Side chains at the interface of a minibinder and a phosphatase domain protein

The starting design was a 72-residue minibinder with three helices, modelled against a phosphotyrosine protein phosphatase I domain-containing protein from Actinomycetes.

Target sequence: MIVRQRILLFVCPHGAGKSRIAAAWFNGSAPPGWLATTAGITPQTEVSEHAPRLLAGTAVAELLDKAPPRPLTAVPGAAFTVAIDCPAEAVAPTVSWRLDNPGFDEAMGAELRTRAQDLAGLLGGEHSRSELEADRVIGPPDVEQATEVP

Starting binder: SREWRFFERAARLLEENIDRVPDPDDRAAVRRFVEIVRNSPDDDPEGRAMLRAMVHAARGNPALRKYIREAA

Computed backbone of the complex, before any changes:
Amino acid sequence: MIVRQRILLFVCPHGAGKSRIAAAWFNGSAPPGWLATTAGITPQTEVSEHAPRLLAGTAVAELLDKAPPRPLTAVPGAAFTVAIDCPAEAVAPTVSWRLDNPGFDEAMGAELRTRAQDLAGLLGGEHSRSELEADRVIGPPDVEQATEVP
Amino acid sequence: SREWRFFERAARLLEENIDRVPDPDDRAAVRRFVEIVRNSPDDDPEGRAMLRAMVHAARGNPALRKYIREAA
């Protein structure tokens, strides 16, 4: 029985493309107790055809959520929210992603994969890998000593 | 802990410089970072995981990266 499930919410403008691709990749690597879902600021009627296209042939193609796009109010209580290329004032995100490759092509799909998988690793806090990642991300304790030379 | 002190320094620097951050989405991210640091118990495991993820994102953002580096 799954006792606790923390929600990671991916938000993009319409809740139909960028967020759906990111959520599929996150859920393919999600640490225990985390589940990604999606919302749009102005949800459109149905999932973008770009989402299944850019996930086709990948290990996470079957994880694509094909339910109609939903508004932010349909997903209360997210523990972590990612705004993807959309205004943070409407979202109150934990982090904002400004994609280097926003053009709905294979480069965008690859960028979303990398960002979602990195996030899953950071939230999971895995023993061997996350100890090394935490040191690099936070900055090594001795960096202050090296730069200041007290 | 030293890590939590780093989060506190980063939050202070980001908050002090928020008016120099031109993108409203980046300013919202700064406000959220500061809120988590202030509202979490020291060394809270969930807060630490969230703040680590946010620092990772900020290191990849030219507008915020310098404040993260200065706090380190």
């Amino acid at each position: 029985m799954i006792v606790r499930q923390r929600i990671l919410l991916f938000v993009c403008p319409h809740g139909a493309g960028k967020s759906r691709i990111a959520a599929a990749w996150f859920n393919g690597s999600a640490p225990p107790g985390w589940l990604a879902t999606t919302a749009g600021i102005t949800p459109q009627t149905e999932v973008s055809e770009h989402a299944p296209r850019l996930l086709a042939g990948t290990a996470v193609a079957e994880l694509l959520d094909k339910a109609p796009p939903r508004p932010l109010t349909a997903v209360p209580g997210a523990a972590f929210t990612v705004a993807i290329d959309c205004p943070a004032e409407a979202v109150a995100p934990t982090v904002s992603w400004r994609l280097d490759n926003p053009g709905f092509d294979e480069a965008m799909g690859a960028e979303l994969r990398t960002r979602a998988q990195d996030l899953a690793g950071l939230l999971g806090g895995e023993h061997s890998r996350s100890e090394l990642e935490a040191d690099r991300v936070i900055g090594p304790p001795d960096v202050e000593q090296a730069t200041e030379v007290p | 802990s030293r890590e939590w002190r780093f989060f506190e320094r980063a939050a202070r620097l980001l908050e002090e410089n928020i008016d120099r951050v031109p993108d409203p989405d980046d300013r919202a991210a700064v406000r959220r970072f500061v809120e988590i640091v202030r509202n979490s118990p020291d060394d809270d495991p969930e807060g630490r995981a969230m703040l680590r993820a946010m620092v990772h994102a900020a290191r990849g953002n030219p507008a915020l990266r310098k404040y993260i580096r200065e706090a380190a």

Binder helix 3 lay against a largely nonpolar surface, with M50 and A53 on target F80, M54 on target T94 and V95, A57 on target V95, and H56 on target L122. Around the start of helix 2, binder D23 and D26 formed salt bridges with target R98, and binder D25 hydrogen-bonded to the backbone of target A88. In helix 1, binder R2 met target P141 and D142, and binder F6 met target I138.

All structures and binding effects here are computed estimates, unconfirmed by experiment. Mutations always refer to the binder, and each variant was built on the best design so far, called the baseline.

E3Q+R52K changed two residues with no steady hold on the target. This binder was computed to bind comparably to the baseline, which was retained. The pose shifted, but neither new side chain found a partner, consistent with mild substitutions outside the main interface.

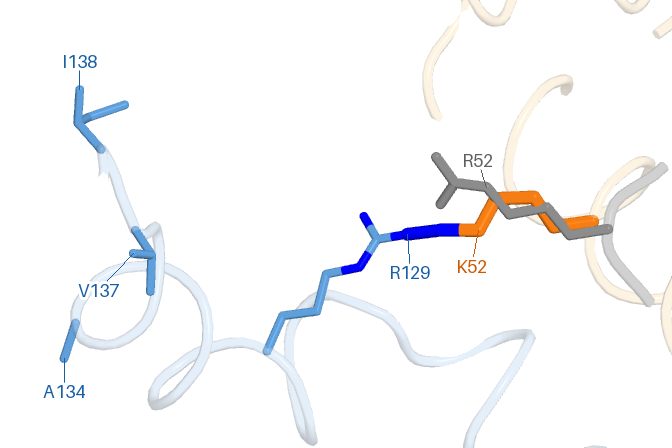
R52K near target R129, A134, V137 and I138, with the old side chain gray, the new one orange and target residues blue. These views use one predicted model apiece and draw its polar contacts as dashes; a bond that most other predictions lack is treated as absent in the text.

M54I replaced the helix 3 methionine resting on target T94 and V95. Once it was introduced, the predicted interaction strengthened, and the variant became the baseline. Isoleucine kept both contacts and added target F80, while binder R32 reached target T94 and the backbone of target A79. The branched side chain may have seated this design better while keeping the position hydrophobic.

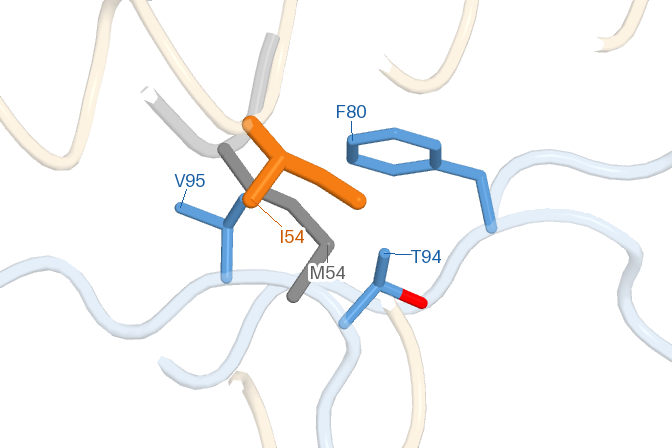
M54I beside target F80, T94 and V95.

E3K+E46W replaced a helix 1 glutamate that grazed target L132 and a helix 3 glutamate that formed salt bridges with target R4 and R6. The change seemed to hurt predicted binding and was dropped. The complex could not be modelled reliably. Losing an acid beside two arginines is a plausible cause, although neither mutation was tested alone.

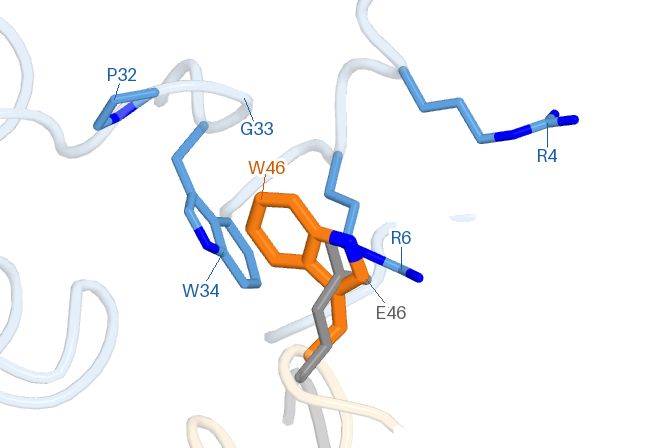
E46W near target R4, R6 and W34.

A28L+M50I altered a helix 2 alanine on target A92 and a helix 3 methionine on target W34 and F80. This binder was predicted to outbind the baseline and replaced it. Binder L28 now lay on target A88 and E89, and binder I50 kept target F80, although binder R32 and I54 lost their recent gains. Leucine may have covered the target loop better, but the credit belongs to the pair.

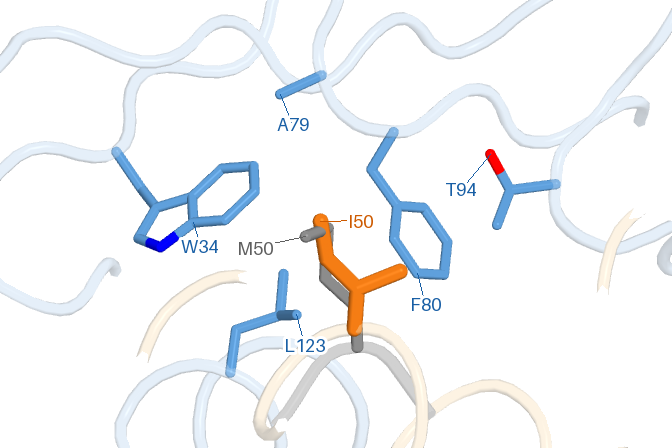
M50I among target W34, A79, F80, T94 and L123.

R32G+I36V shortened two helix 2 residues, the first lightly touching target P93 and T94, the second only T94. Simulations of the complex predicted that the variant would bind far less favorably than the baseline, and it was discarded. No trustworthy pose emerged. Since the old contacts were slight, glycine's tendency to destabilize helices is a reasonable suspect.

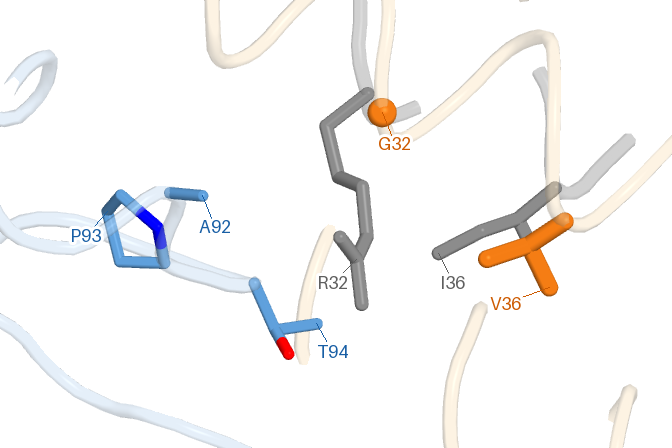
R32G+I36V beside target A92, P93 and T94.

I36R put a long, charged side chain in place of the isoleucine that brushed target T94. The computed binding was far more favorable, making this the new baseline. The arginine itself still only brushed that threonine. In the shifted pose, however, binder R32 lay against target A92 and hydrogen-bonded to the backbones of target A92 and P93, while binder L28 left target E89. The benefit may therefore have been indirect, and these contacts do not clearly explain its size.

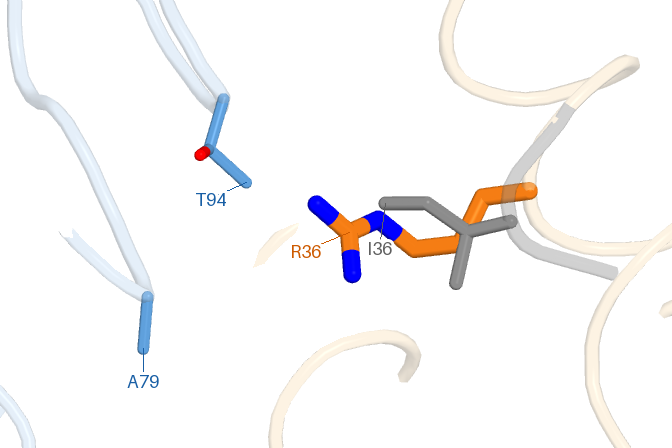
I36R near target A79 and T94.

I54N placed a polar amide where isoleucine had covered target T94 and V95. With it in place, the modelled interaction weakened greatly, so isoleucine stayed. Asparagine hydrogen-bonded to the backbone of target T94 but gave up the packing, and contacts rearranged elsewhere. One hydrogen bond probably could not repay the loss of nonpolar contact and the cost of stripping water from an amide.

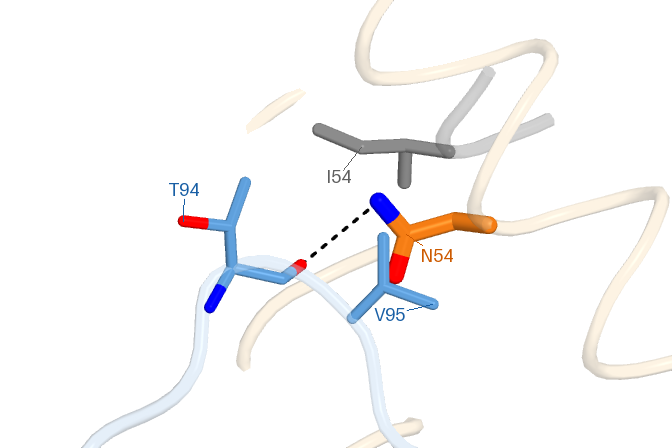
I54N beside target T94 and V95.

P24K+I54M replaced a helix 2 proline that had no regular partner and returned the isoleucine on target T94 and V95 to methionine. The change appeared to help predicted binding, and both mutations were carried forward. Binder K24 formed a salt bridge with target E89, which binder L28 also regained, while methionine preserved the packing at position 54. The new charge pair may have contributed, but its effect cannot be separated from removing proline or restoring methionine.

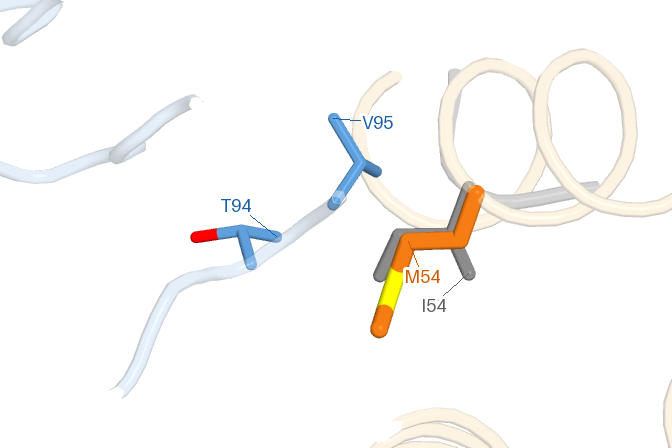
I54M beside target T94 and V95.

D26W exchanged the helix 2 aspartate paired with target R98 for a bulky aromatic residue. This binder was predicted to underperform the baseline by a wide margin and was set aside. Tryptophan merely skimmed target S96, and the binder lost packing between its L28 and target E89 and between its A53 and target L122. The missing salt bridge was the likely cause, perhaps compounded by the ring's bulk.

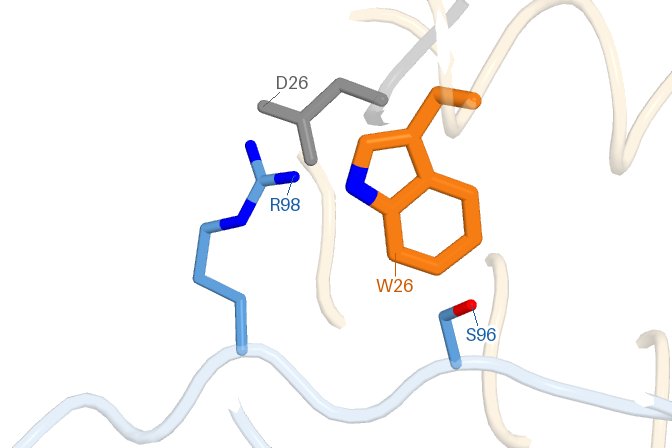
D26W near target S96 and R98.

K24A+R32A removed the lysine paired with target E89 and the arginine that lay on target A92 and P93 and bonded to the latter's backbone. The variant was predicted to bind about as favorably as the baseline, which stayed in place. Binder A24 had no lasting contact, and binder A32 scarcely reached target P93. These polar contacts were apparently dispensable, at least together. Tolerance of helix-friendly alanine at position 32 also fits the idea that glycine had disturbed the helix.

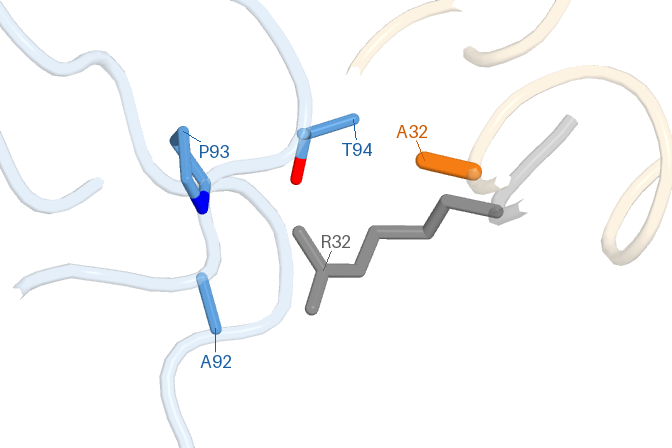
R32A beside target A92, P93 and T94.

F7R+L28V changed a helix 1 phenylalanine with no steady target contact and the leucine on target A88 and E89. This binder was computed to bind much less favorably than the baseline and was rejected. There was no dependable pose to inspect. Arginine might have disrupted the binder's own packing, or the shorter valine might have failed to reach the target loop.

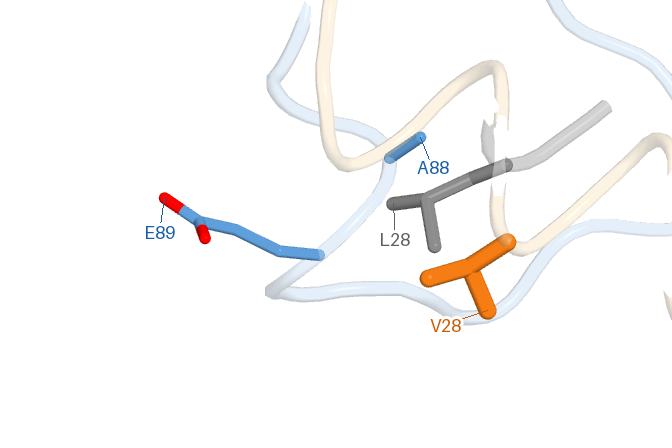
L28V near target A88 and E89, with the variant laid onto the earlier design's pose.

D25W+L28N altered two residues that faced that same loop. The aspartate touched target P87 and A88 and bonded to the latter's backbone, while the leucine covered target A88 and E89. Once both mutations were introduced, the predicted interaction weakened, and neither was kept. Tryptophan spread over all three target residues without the hydrogen bond, and asparagine made no steady contact. A broad ring apparently could not make up for the lost bond and leucine packing.

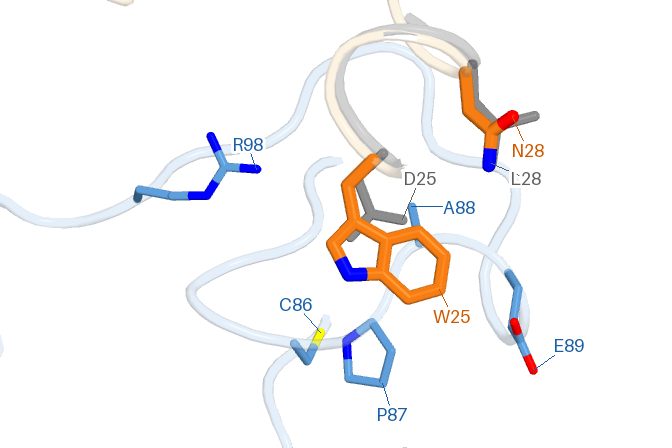
D25W+L28N near target C86, P87, A88, E89 and R98.

D26L replaced the aspartate bridging to target R98 with a nonpolar residue of similar shape. The change seemed to hurt in the model and was not retained. Leucine found no partner, although the shifted binder gained contacts with target E131, L132 and E133. That a much smaller residue than tryptophan also fell short suggests that the charge mattered.

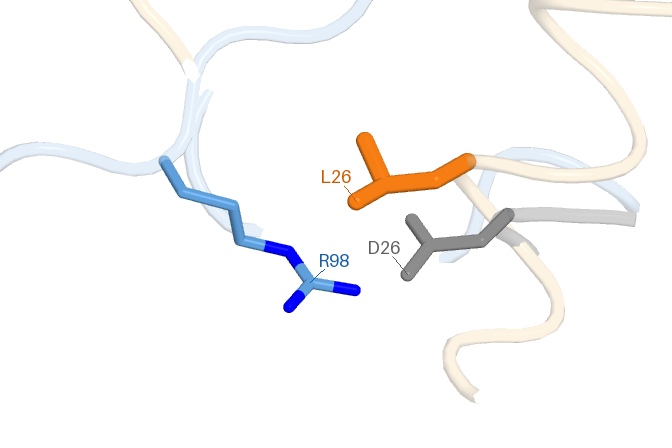
D26L beside target R98.

A49I+H56E changed helix 3 residues resting on target L123 and L122, respectively. This binder underperformed the baseline in the prediction and was dropped. Both contacts survived, but binder E56 sat close to target E131, and binder E46 and A53 lost packing on target R6 and L122, respectively. Repulsion between the acids, crowding by isoleucine, or both could have been responsible.

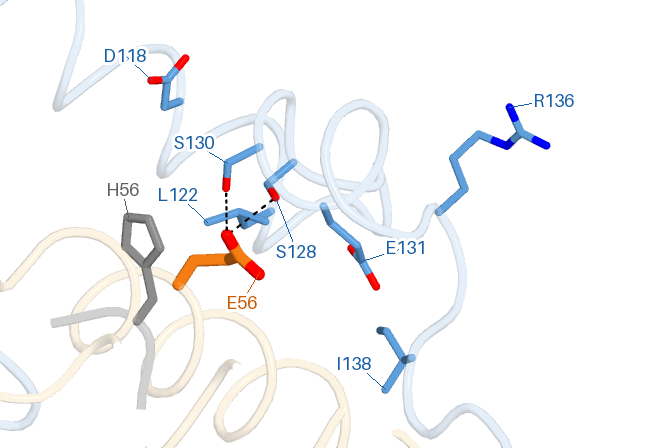
H56E with nearby target residues including D118, L122 and E131.

R2K+F6I changed two helix 1 residues that, in this baseline, no longer held the target steadily. In simulations of the complex, the variant was predicted to bind less favorably, so the baseline stood. Binder K2 had no partner, binder I6 grazed target L132, and binder R32 lost its hydrogen bond to target P93. These small differences do not readily explain the result.

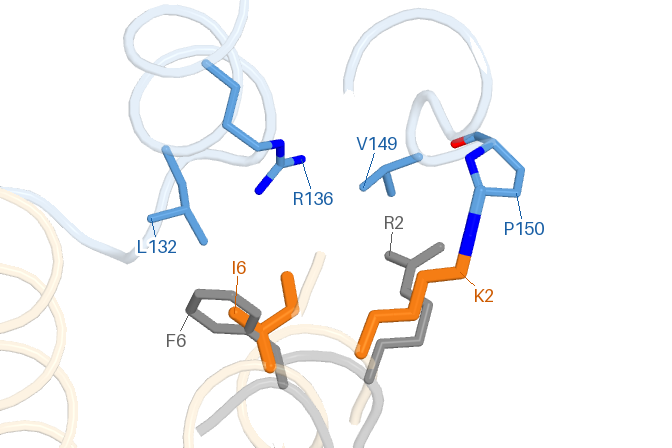
R2K+F6I near target L132, R136, V149 and P150, with the old binder laid onto the new pose.

R9I replaced a helix 1 arginine that made no persistent target contact. Its computed binding compared unfavorably with the baseline, and arginine was kept. Isoleucine also made no contact, while binder A53 slipped off target L122. An indirect effect on the binder's fold or seating is possible, but the cause remained unclear.

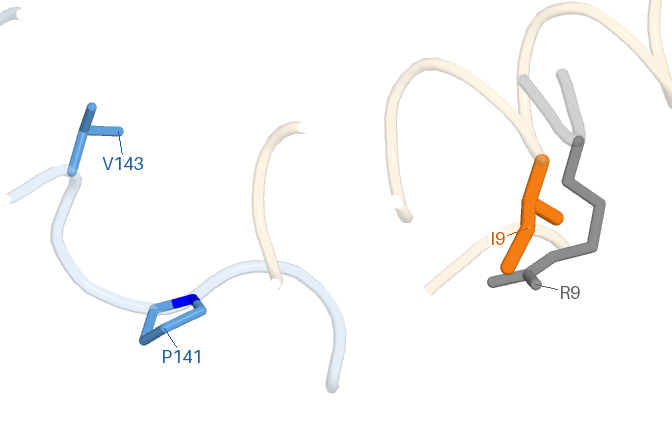
R9I near target P141 and V143.

A72V enlarged the binder's C-terminal residue, which had no stable target partner. With valine in place, the predicted interaction was essentially unaltered, and the baseline was retained. The pose shifted, but valine likewise stayed unengaged, as might be expected at a loose chain end.

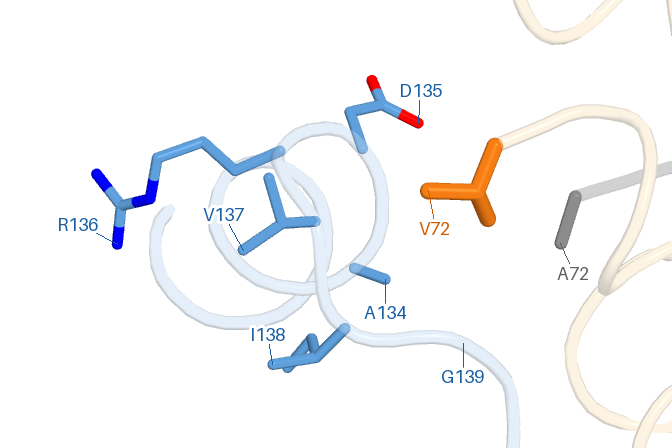
A72V near target residues A134 through G139.

D26Q+M54T changed both the aspartate paired with target R98 and the methionine on target T94 and V95. The change seemed to hurt predicted binding severely and was discarded. Glutamine made no steady contact, and threonine reached only target V95. Their shares are unknown, but both losses agree with the earlier variants that removed the acid at binder position 26 or made position 54 polar.

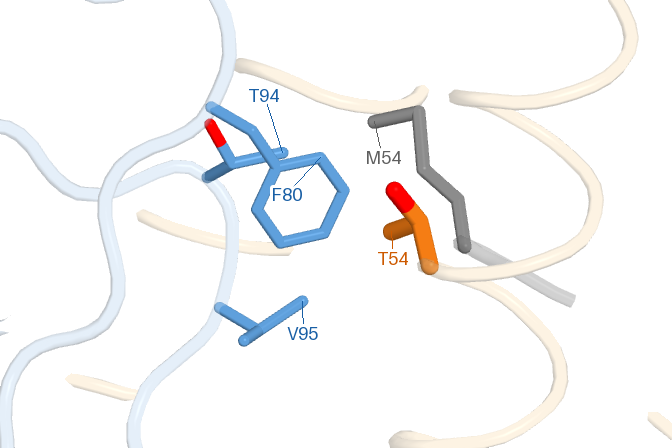
M54T beside target F80, T94 and V95.

The best design overall was the baseline established by P24K+I54M. It differed from the start by P24K+A28L+I36R+M50I, since position 54 had returned to methionine. It was predicted to bind far better than the starting design, with a confidently modelled interface.

Final binder: SREWRFFERAARLLEENIDRVPDKDDRLAVRRFVERVRNSPDDDPEGRAILRAMVHAARGNPALRKYIREAA

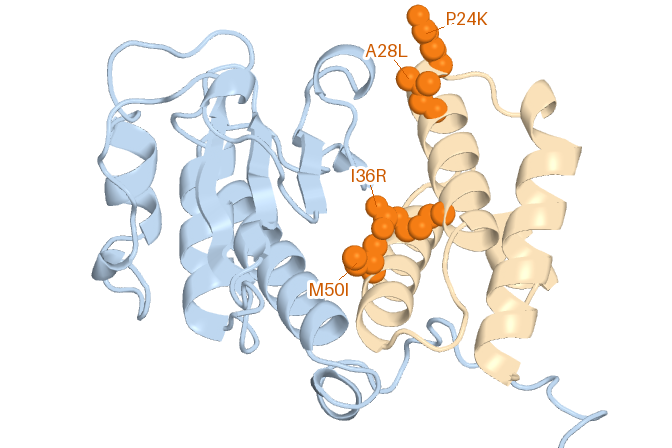
The whole final complex, with the target pale blue, the binder pale orange and side chains that differ from the start shown as orange spheres.

The predictions favored a binder that engaged this target through helices 2 and 3. On helix 2, they favored aspartate at position 26 opposite target R98, since every variant lacking it fared worse. They also favored binder D25 and L28 against the target stretch from P87 to E89, although that evidence came from paired mutations. Arginine at binder position 36 gave a large predicted gain despite little direct contact, whereas binder K24 and R32 could together become alanine at little cost.

On helix 3, the predictions favored a sizeable hydrophobic residue, methionine or isoleucine, at position 54 over target T94 and V95. Around it, the preferred design placed binder I50 on target F80, small alanines at 49, 53 and 57 against the nonpolar surface, binder H56 on target L122, and binder E46 beside target R6. The clearest things to avoid were an uncharged residue at binder position 26 and a small polar one at 54. Paired mutations also cautioned against glycine within helix 2, removing the acid at 46, and adding one at 56 near target E131. Helix 1 deserved care as well, because several variants altered there lost predicted binding even though it made no steady contact in the final complex.